The target is bacterial hypoxanthine phosphoribosyltransferase.

Target sequence: MSENKRVSYNGLTFKPFIEASAIAQRVDDIAATMSSDYNGLRPLVICVLNGAAVFAVDMFRRLSIDAEITFIRLKSYEGTSSTGVVKQVVGLSEDIAGRDIIVVEDIIDTGTTISRLIDDLKAMNPASVKVATLLYKPEACRHDINPEYVGFTIPNKFIIGYGLDIDGLARNLPDIWVVDPQSCPDA

Starting minibinder sequence: SEAEREYRRKERELLQALADFLREMDAVFEREGDADYEERFMAVFRKYRGIFMALMKWFREYAERQ

In silico complex, binder last:
């Protein structure tokens, strides 16, 4: 990856940040560790759409244990809890009671979304709930979130690629790119 | 190597299929309030399920040959 390469979207310019080869190696390492941690178990991987899908699928296909994967979307509006169903998700049709759960995110920054999801899942009496995230911005986090699997710890900057988008674009880039500060005129 | 080139080609296919899937899902999510929201979510899911299953099978078979 050339350090002089640039890509542009929506008036912003991005420079190389994390190469596809480094991502692949880290995903290999996470999958191996996860396979060891869950040896003899059959975890359910829950991918939070959209941005985590590339990471989740890349990691899942590398697992050397039996596992299941499903995909959910978090609702932007919270319904009432009187029905007893998980009110913040679409797509979770499985009974997770007694299951070993791995929630997969693309990025944890403030931690608000993942913290609420974890609480909702725990109320359904799974055997365990753990978190895997491709990217972690600990400087932005406002909750005591300790993801068990972290791809990369990064500074609080805007990034795209490998599932992460800008206005629906760039998800298919194999590398991760960071905004070039010189393309941000209000800085 | 030829095997490494084939593997990387399949990785690009998987990445492109995921990007296409997510683009269609983005369109579904823009209209979260519509009465048919969950139906549209599942329709996109079904459209791509076969593509993903075929790619996953390929990677499993590739790993078994190594």
């Amino acid at each position: 990856m050339s350090e002089n390469k640039r890509v542009s979207y929506n008036g912003l310019t991005f420079k190389p940040f994390i190469e596809a080869s480094a991502i692949a190696q880290r995903v290999d390492d996470i999958a191996a560790t996860m396979s060891s941690d869950y040896n003899g178990l059959r975890p359910l991987v829950i991918c939070v759409l959209n941005g985590a899908a590339v990471f989740a699928v890349d990691m899942f296909r590398r697992l050397s244990i039996d596992a299941e994967i499903t995909f959910i979307r978090l609702k932007s509006y919270e319904g009432t809890s009187s029905t007893g169903v998980v009110k913040q998700v679409v797509g979770l049709s499985e009974d997770i009671a007694g299951r070993d759960i791995i929630v997969v995110e693309d990025i944890i920054d403030t931690g608000t979304t993942i913290s609420r999801l974890i609480d909702d899942l725990k109320a359904m009496n799974p055997a365990s709930v753990k978190v895997a995230t491709l990217l972690y911005k600990p400087e932005a986090c406002r909750h005591d979130i300790n993801p068990e699997y972290v791809g990369f710890t990064i500074p609080n900057k805007f990034i795209i690629g490998y599932g992460l988008d800008i206005d629906g674009l760039a998800r298919n880039l194999p590398d991760i790119w960071v905004v070039d500060p010189q393309s941000c005129p209000d800085a | 190597s030829e095997a490494e080139r084939e593997y990387r080609r399949k990785e690009r296919e998987l990445l492109q299929a995921l990007a296409d899937f997510l683009r269609e899902m983005d369109a579904v999510f823009e209209r979260e309030g519509d009465a048919d929201y969950e139906e549209r979510f599942m329709a996109v899911f079904r459209k791509y399920r076969g593509i993903f299953m075929a790619l996953m099978k390929w990677f499993r078979e590739y790993a078994e040959r190594q």

All structures and effects described here are computed predictions, plausible but untested by experiment.

## Step 1: M56A

M56A, in the binder's second helix, is predicted to improve binding greatly. Met56 lies against target Val57 and Arg61, whereas alanine keeps Arg61 and meets Phe60 in place of Val57. Elsewhere, binder Phe21 gains target Phe71, and binder Leu15 leaves target Val54 and Asn172. The smaller side chain may let the helices settle differently. This variant becomes the current lead.

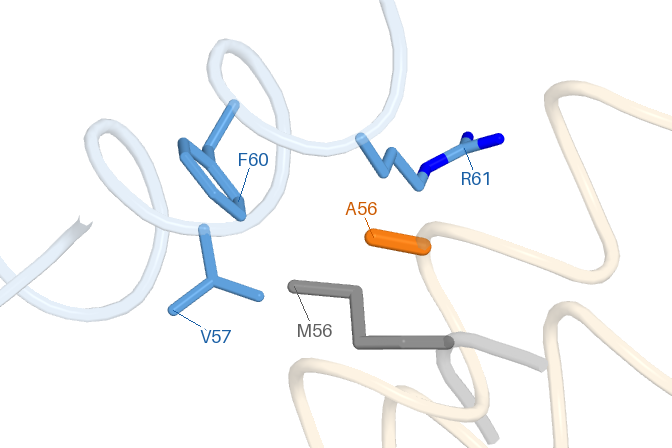
M56A with target Val57, Phe60 and Arg61, showing the old side chain in gray, the new one in orange and target residues in blue. Throughout, dashed lines are the polar contacts of just the one model drawn; the text counts only contacts that most of the models share.

## Step 2: D26Q and F59E

With D26Q and F59E together, predicted affinity is much lower. In the current lead, Asp26 on the first helix hydrogen-bonds to target Asn50 and forms a salt bridge with Arg171, while Phe59 on the second rests against target Arg61. The variant cannot be placed reliably on the target. Losing the charge, the ring or both could be responsible.

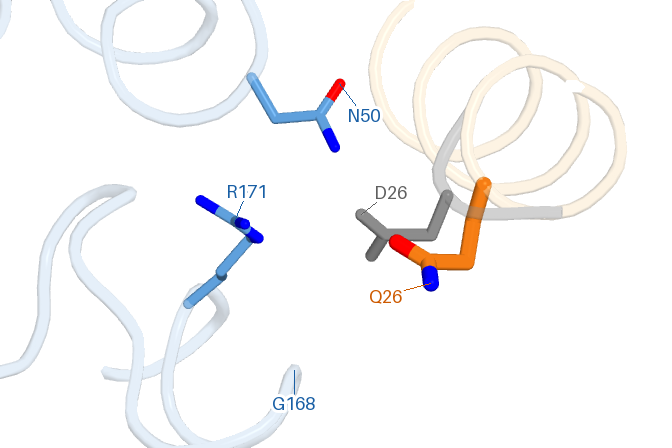
D26Q beside target Asn50, Gly168 and Arg171.

## Step 3: A63R

A63R, near the end of the second helix, gives much higher predicted affinity. Alanine makes no lasting contact, but arginine hydrogen-bonds to the backbone of target Arg61 and Leu63 and lies along Arg62. A salt bridge also appears between binder Arg49 and target Glu94. The longer polar side chain probably extends the interface, and the replacement is carried forward.

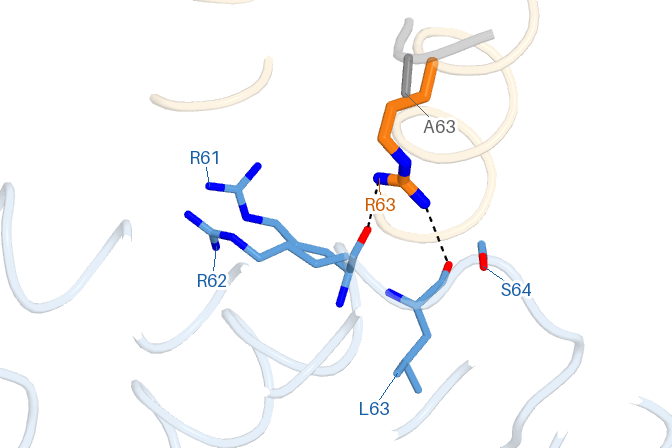
A63R with target Arg61, Arg62, Leu63 and Ser64.

## Step 4: L18F and L22D

Combining L18F and L22D on the first helix is predicted to impair binding severely. Binder Leu18 normally touches target Val54 and Val57, and binder Leu22 touches target Asn50, Ala53 and Arg171. No dependable arrangement emerges for the variant. The ring may crowd this largely nonpolar patch, or the carboxylate may be costly to bury, but their effects cannot be separated.

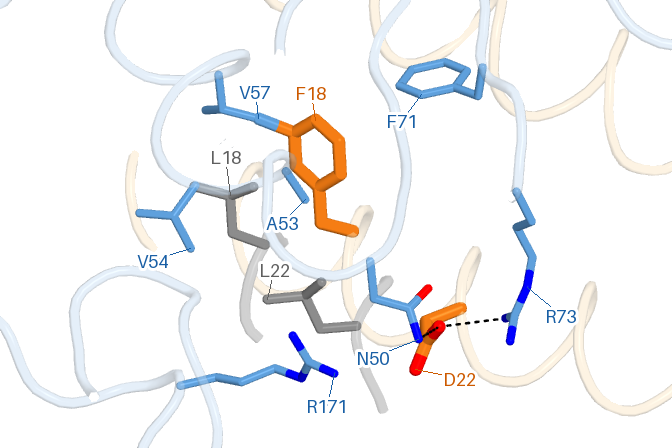
L18F and L22D among target Asn50, Ala53, Val54, Val57, Phe71, Arg73 and Arg171.

## Step 5: L22Q

L22Q alone lowers predicted affinity sharply. Leucine fits against target Asn50, Ala53 and Arg171, and with glutamine the binder's placement becomes uncertain. Even an uncharged polar group seems unwelcome here, perhaps because it sheds water without finding compensating hydrogen bonds.

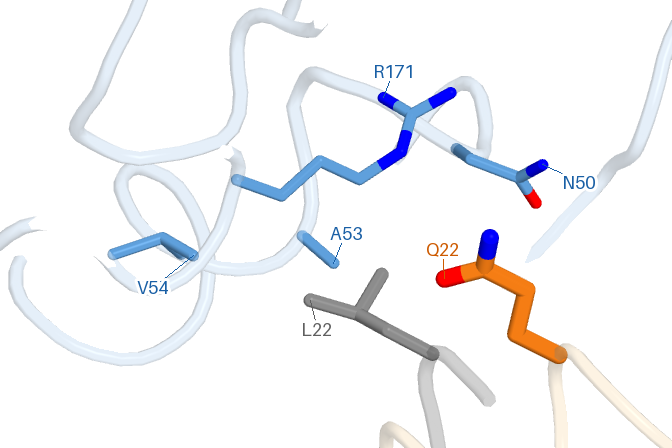
L22Q beside target Asn50, Ala53, Val54 and Arg171.

## Step 6: Y37R

Predicted binding suffers greatly with Y37R, on the second helix. Tyr37 leans on Val90 in a target loop, while the arginine variant has no trustworthy bound structure. A flexible, charged side chain probably covers valine less well than a ring, and nearby target Arg73 and Lys75 might repel it.

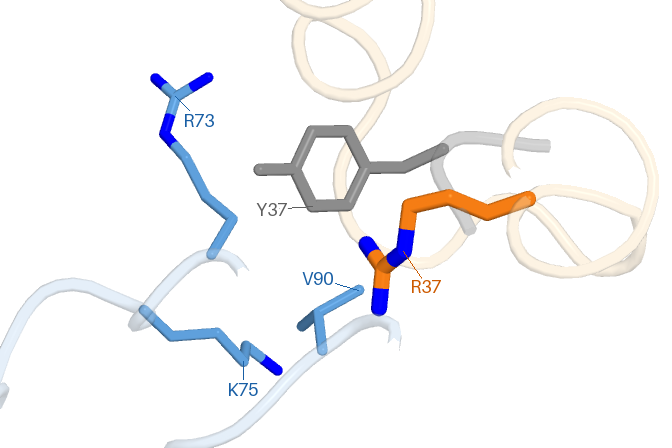
Y37R with target Arg73, Lys75 and Val90.

## Step 7: F29D

F29D, on the first helix, is predicted to impair binding substantially. Phe29 spans target Leu49, Asn50 and Arg73. Aspartate hydrogen-bonds to Asn50 and forms a salt bridge with Arg73, but gives up Leu49, and binder Arg63 loses some distant contacts. The new polar interactions apparently fail to repay the lost nonpolar packing.

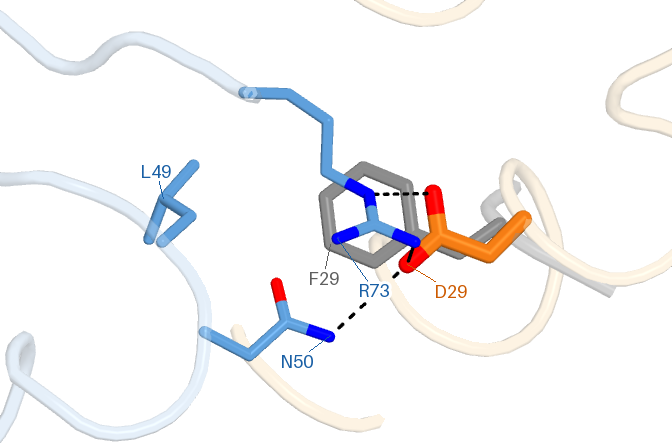
F29D against target Leu49, Asn50 and Arg73.

## Step 8: F29G

With F29G, predicted affinity is also far below that of the current lead. Glycine only grazes target Arg73 and loses the ring's contacts with Leu49 and Asn50. Binder Met25 and Glu32 gain backbone hydrogen bonds with target Arg73 and Lys75, respectively, but these seem poor compensation. Glycine may also destabilize the helix.

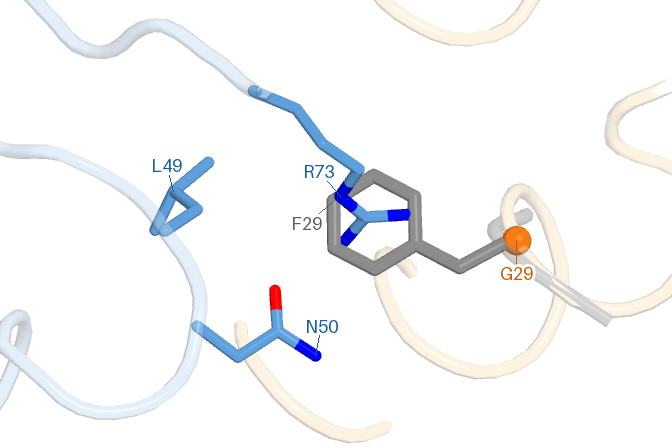
F29G with target Leu49, Asn50 and Arg73.

## Step 9: R60Y

The second-helix replacement R60Y brings a large drop in predicted affinity. Arg60 forms a salt bridge with Asp66 in a target loop, which neutral tyrosine cannot reproduce. The lost charge or the rigid ring could matter, though the modelled complex is too uncertain to say which.

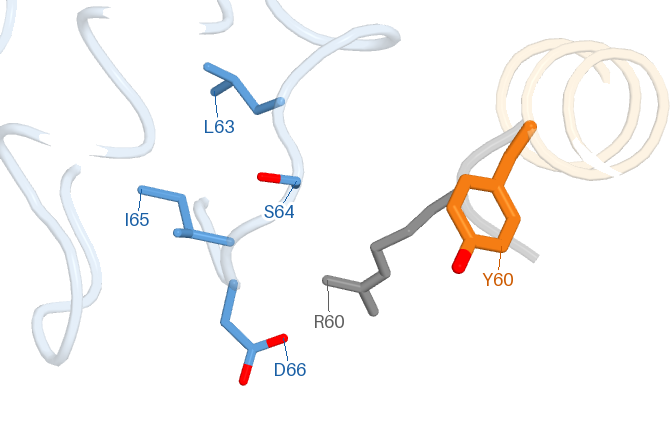
R60Y beside target Leu63, Ser64, Ile65 and Asp66.

## Step 10: F29W

F29W is predicted to weaken binding greatly. Tryptophan keeps target Arg73 but loses Leu49 and Asn50, so aromatic character alone seems insufficient. Aspartate, glycine and tryptophan all forfeit target Leu49, suggesting that phenylalanine has the size and shape to reach it.

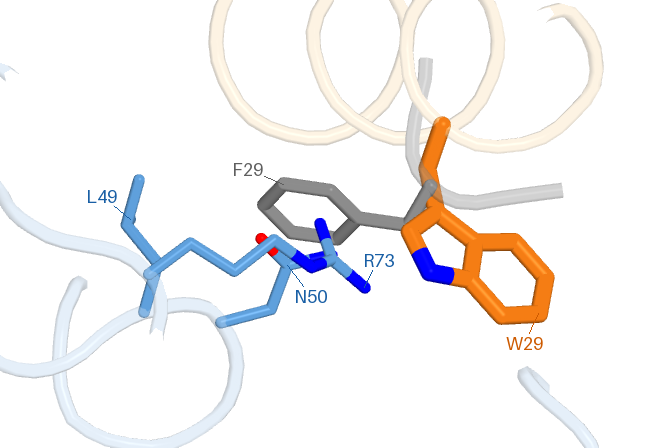
F29W alongside target Leu49, Asn50 and Arg73.

## Step 11: F59S

Predicted affinity is much lower with F59S. Serine still touches target Arg61 and adds a hydrogen bond to it, but offers far less surface than the ring. Binder Arg49 also loses its links to target Ile69 and Glu94. A broad aromatic face against Arg61 may help seat the whole second helix.

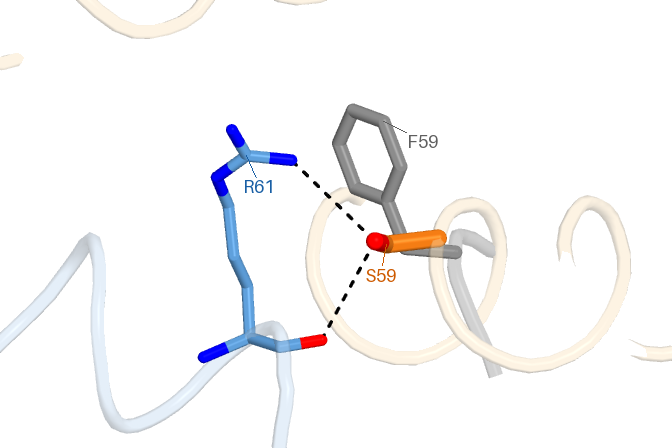
F59S next to target Arg61.

## Step 12: L22F

L22F markedly impairs predicted binding. Phenylalanine retains target Asn50, Ala53 and Arg171 and adds Val54. However, binder Glu32 loses a hydrogen bond to target Ser76, and binder Phe41 leaves target Ile72. The extra bulk may displace the binder, so together with L22Q this suggests that both size and nonpolar character matter.

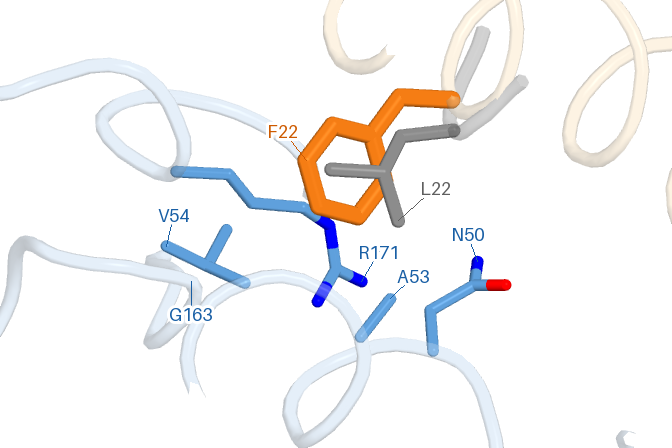
L22F among target Asn50, Ala53, Val54, Gly163 and Arg171.

## Step 13: F59L

For F59L, predicted affinity falls steeply. Leucine touches target Arg61 as phenylalanine does, but binder Tyr7 loses its hydrogen bond to that arginine, and binder Phe52 and Arg63 lose packing against target Val57 and Arg62, respectively. Neither leucine nor serine can stack a ring against arginine's flat, charged group, which may explain both results.

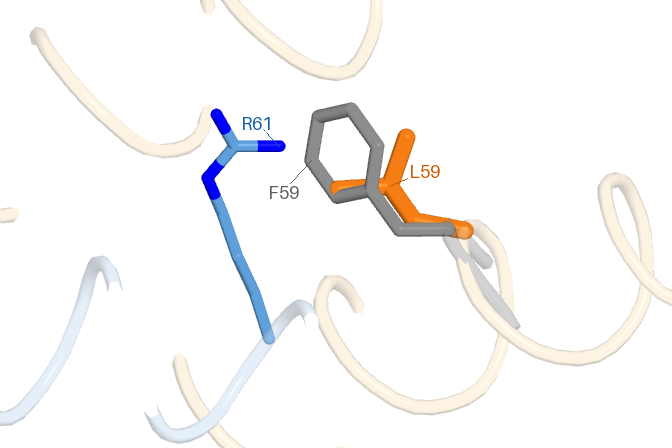
F59L beside target Arg61.

## Step 14: E30A and F45V

Together, E30A and F45V are predicted to improve binding greatly. Position 30, on the first helix, has no persistent target contact before or after. On the second helix, Phe45 touches target Thr70 and Phe71, while valine keeps only Phe71. Binder Leu18, Phe41 and Met42 gain target Ala53, Phe71 and Gly91, respectively, although binder Glu32 loses its hydrogen bonds to target Ser76.

Valine may allow a closer approach to the target strand, and alanine may stabilize its helix, but neither can be credited alone. Both join the current lead.

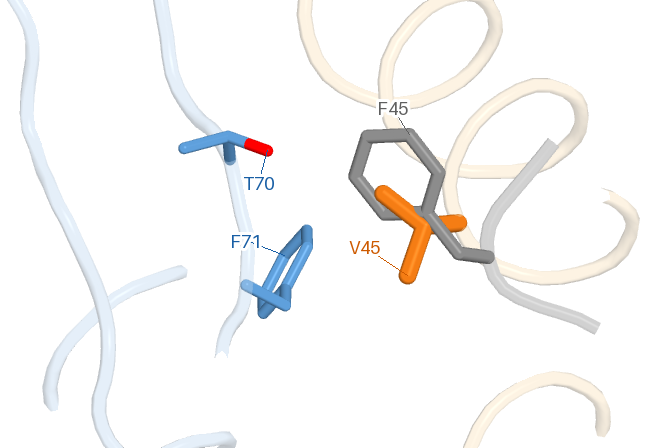
F45V against target Thr70 and Phe71.

## Step 15: R63Q

R63Q leaves predicted affinity essentially unchanged. Arg63 hydrogen-bonds to the backbone of target Arg61, Arg62 and Leu63, whereas glutamine holds no stable contact. The contacts do not explain why this loss is tolerated when A63R has such a large effect in the earlier background. The current lead keeps arginine.

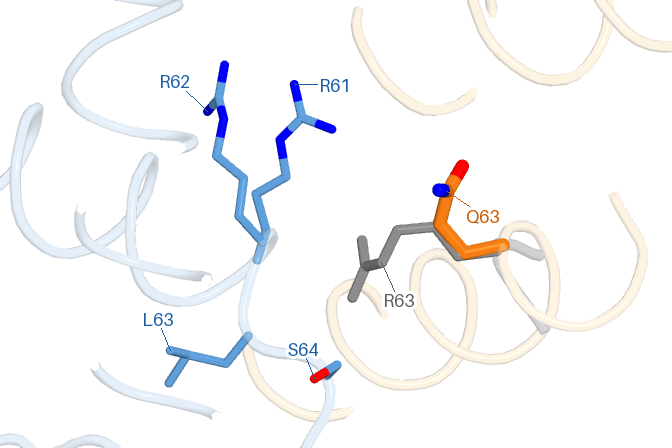
R63Q with target Arg61, Arg62, Leu63 and Ser64.

## Step 16: L18I and R60Q

With L18I and R60Q, predicted binding stays about the same. Isoleucine keeps target Val54 and Val57 but loses Ala53. Glutamine trades arginine's packing on target Ser64 and Ile65, hydrogen bond to the Ile65 backbone and salt bridge with Asp66 for a hydrogen bond to the Ser64 backbone. Unless the replacements offset each other, the salt bridge looks dispensable, which points toward the ring as the difficulty in R60Y. Neither replacement is kept.

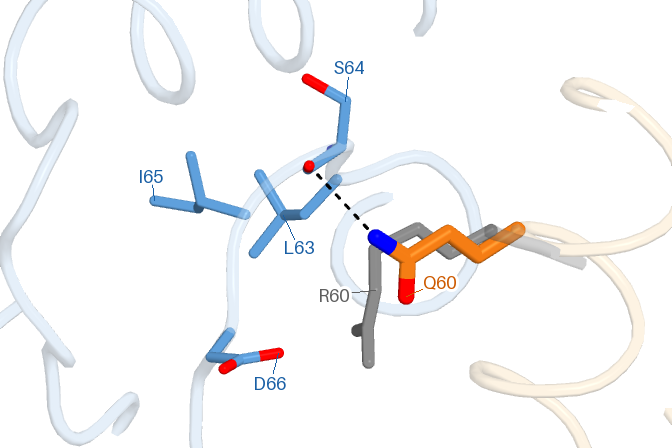
R60Q beside target Leu63, Ser64, Ile65 and Asp66.

## What the predictions favor

The best design is the one from step 14, carrying E30A, F45V, M56A and A63R, with much higher predicted affinity than the start.

Final sequence: SEAEREYRRKERELLQALADFLREMDAVFAREGDADYEERFMAVVRKYRGIFMALAKWFREYRERQ

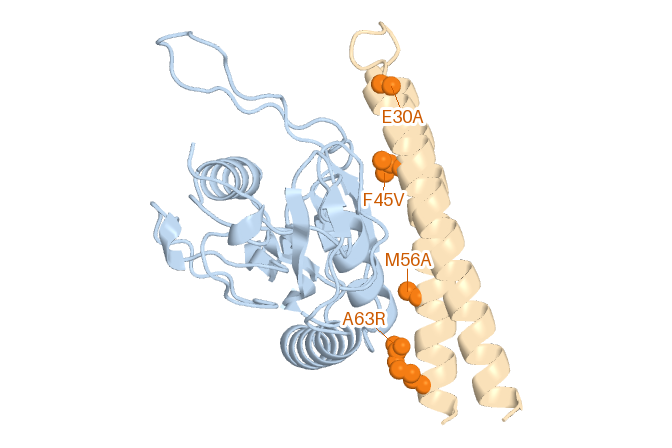
The final complex, with the target in pale blue, the binder in pale orange and side chains that differ from the start as orange spheres.

The predictions favor a closely fitted nonpolar face. On the binder's first helix, this means an aliphatic residue at 18 against target Val54 and Val57, leucine at 22 against target Ala53, and phenylalanine at 29 across target Leu49, Asn50 and Arg73. On the second, it means aromatic rings at 37 and 59 against target Val90 and Arg61, respectively. Binder Phe41 also packs broadly around target Phe71, though it is never varied.

Smaller side chains are favored at binder position 56, facing target Phe60 and Arg61, and possibly at 45, where valine is assessed only alongside Ala30. Polar residues suit the edges: binder Asp26 meets target Asn50, and binder Arg60 and Arg63 reach the target stretch from Arg61 to Asp66. Glutamine is tolerated at 63, and at 60 when paired with Ile18.

The binder replacements to avoid are polar or bulkier residues at 22, the tested substitutes for phenylalanine at 29 and 59, arginine at 37 and tyrosine at 60. On this surface, an added hydrogen bond or salt bridge is not predicted to make up for losing a well-fitted ring.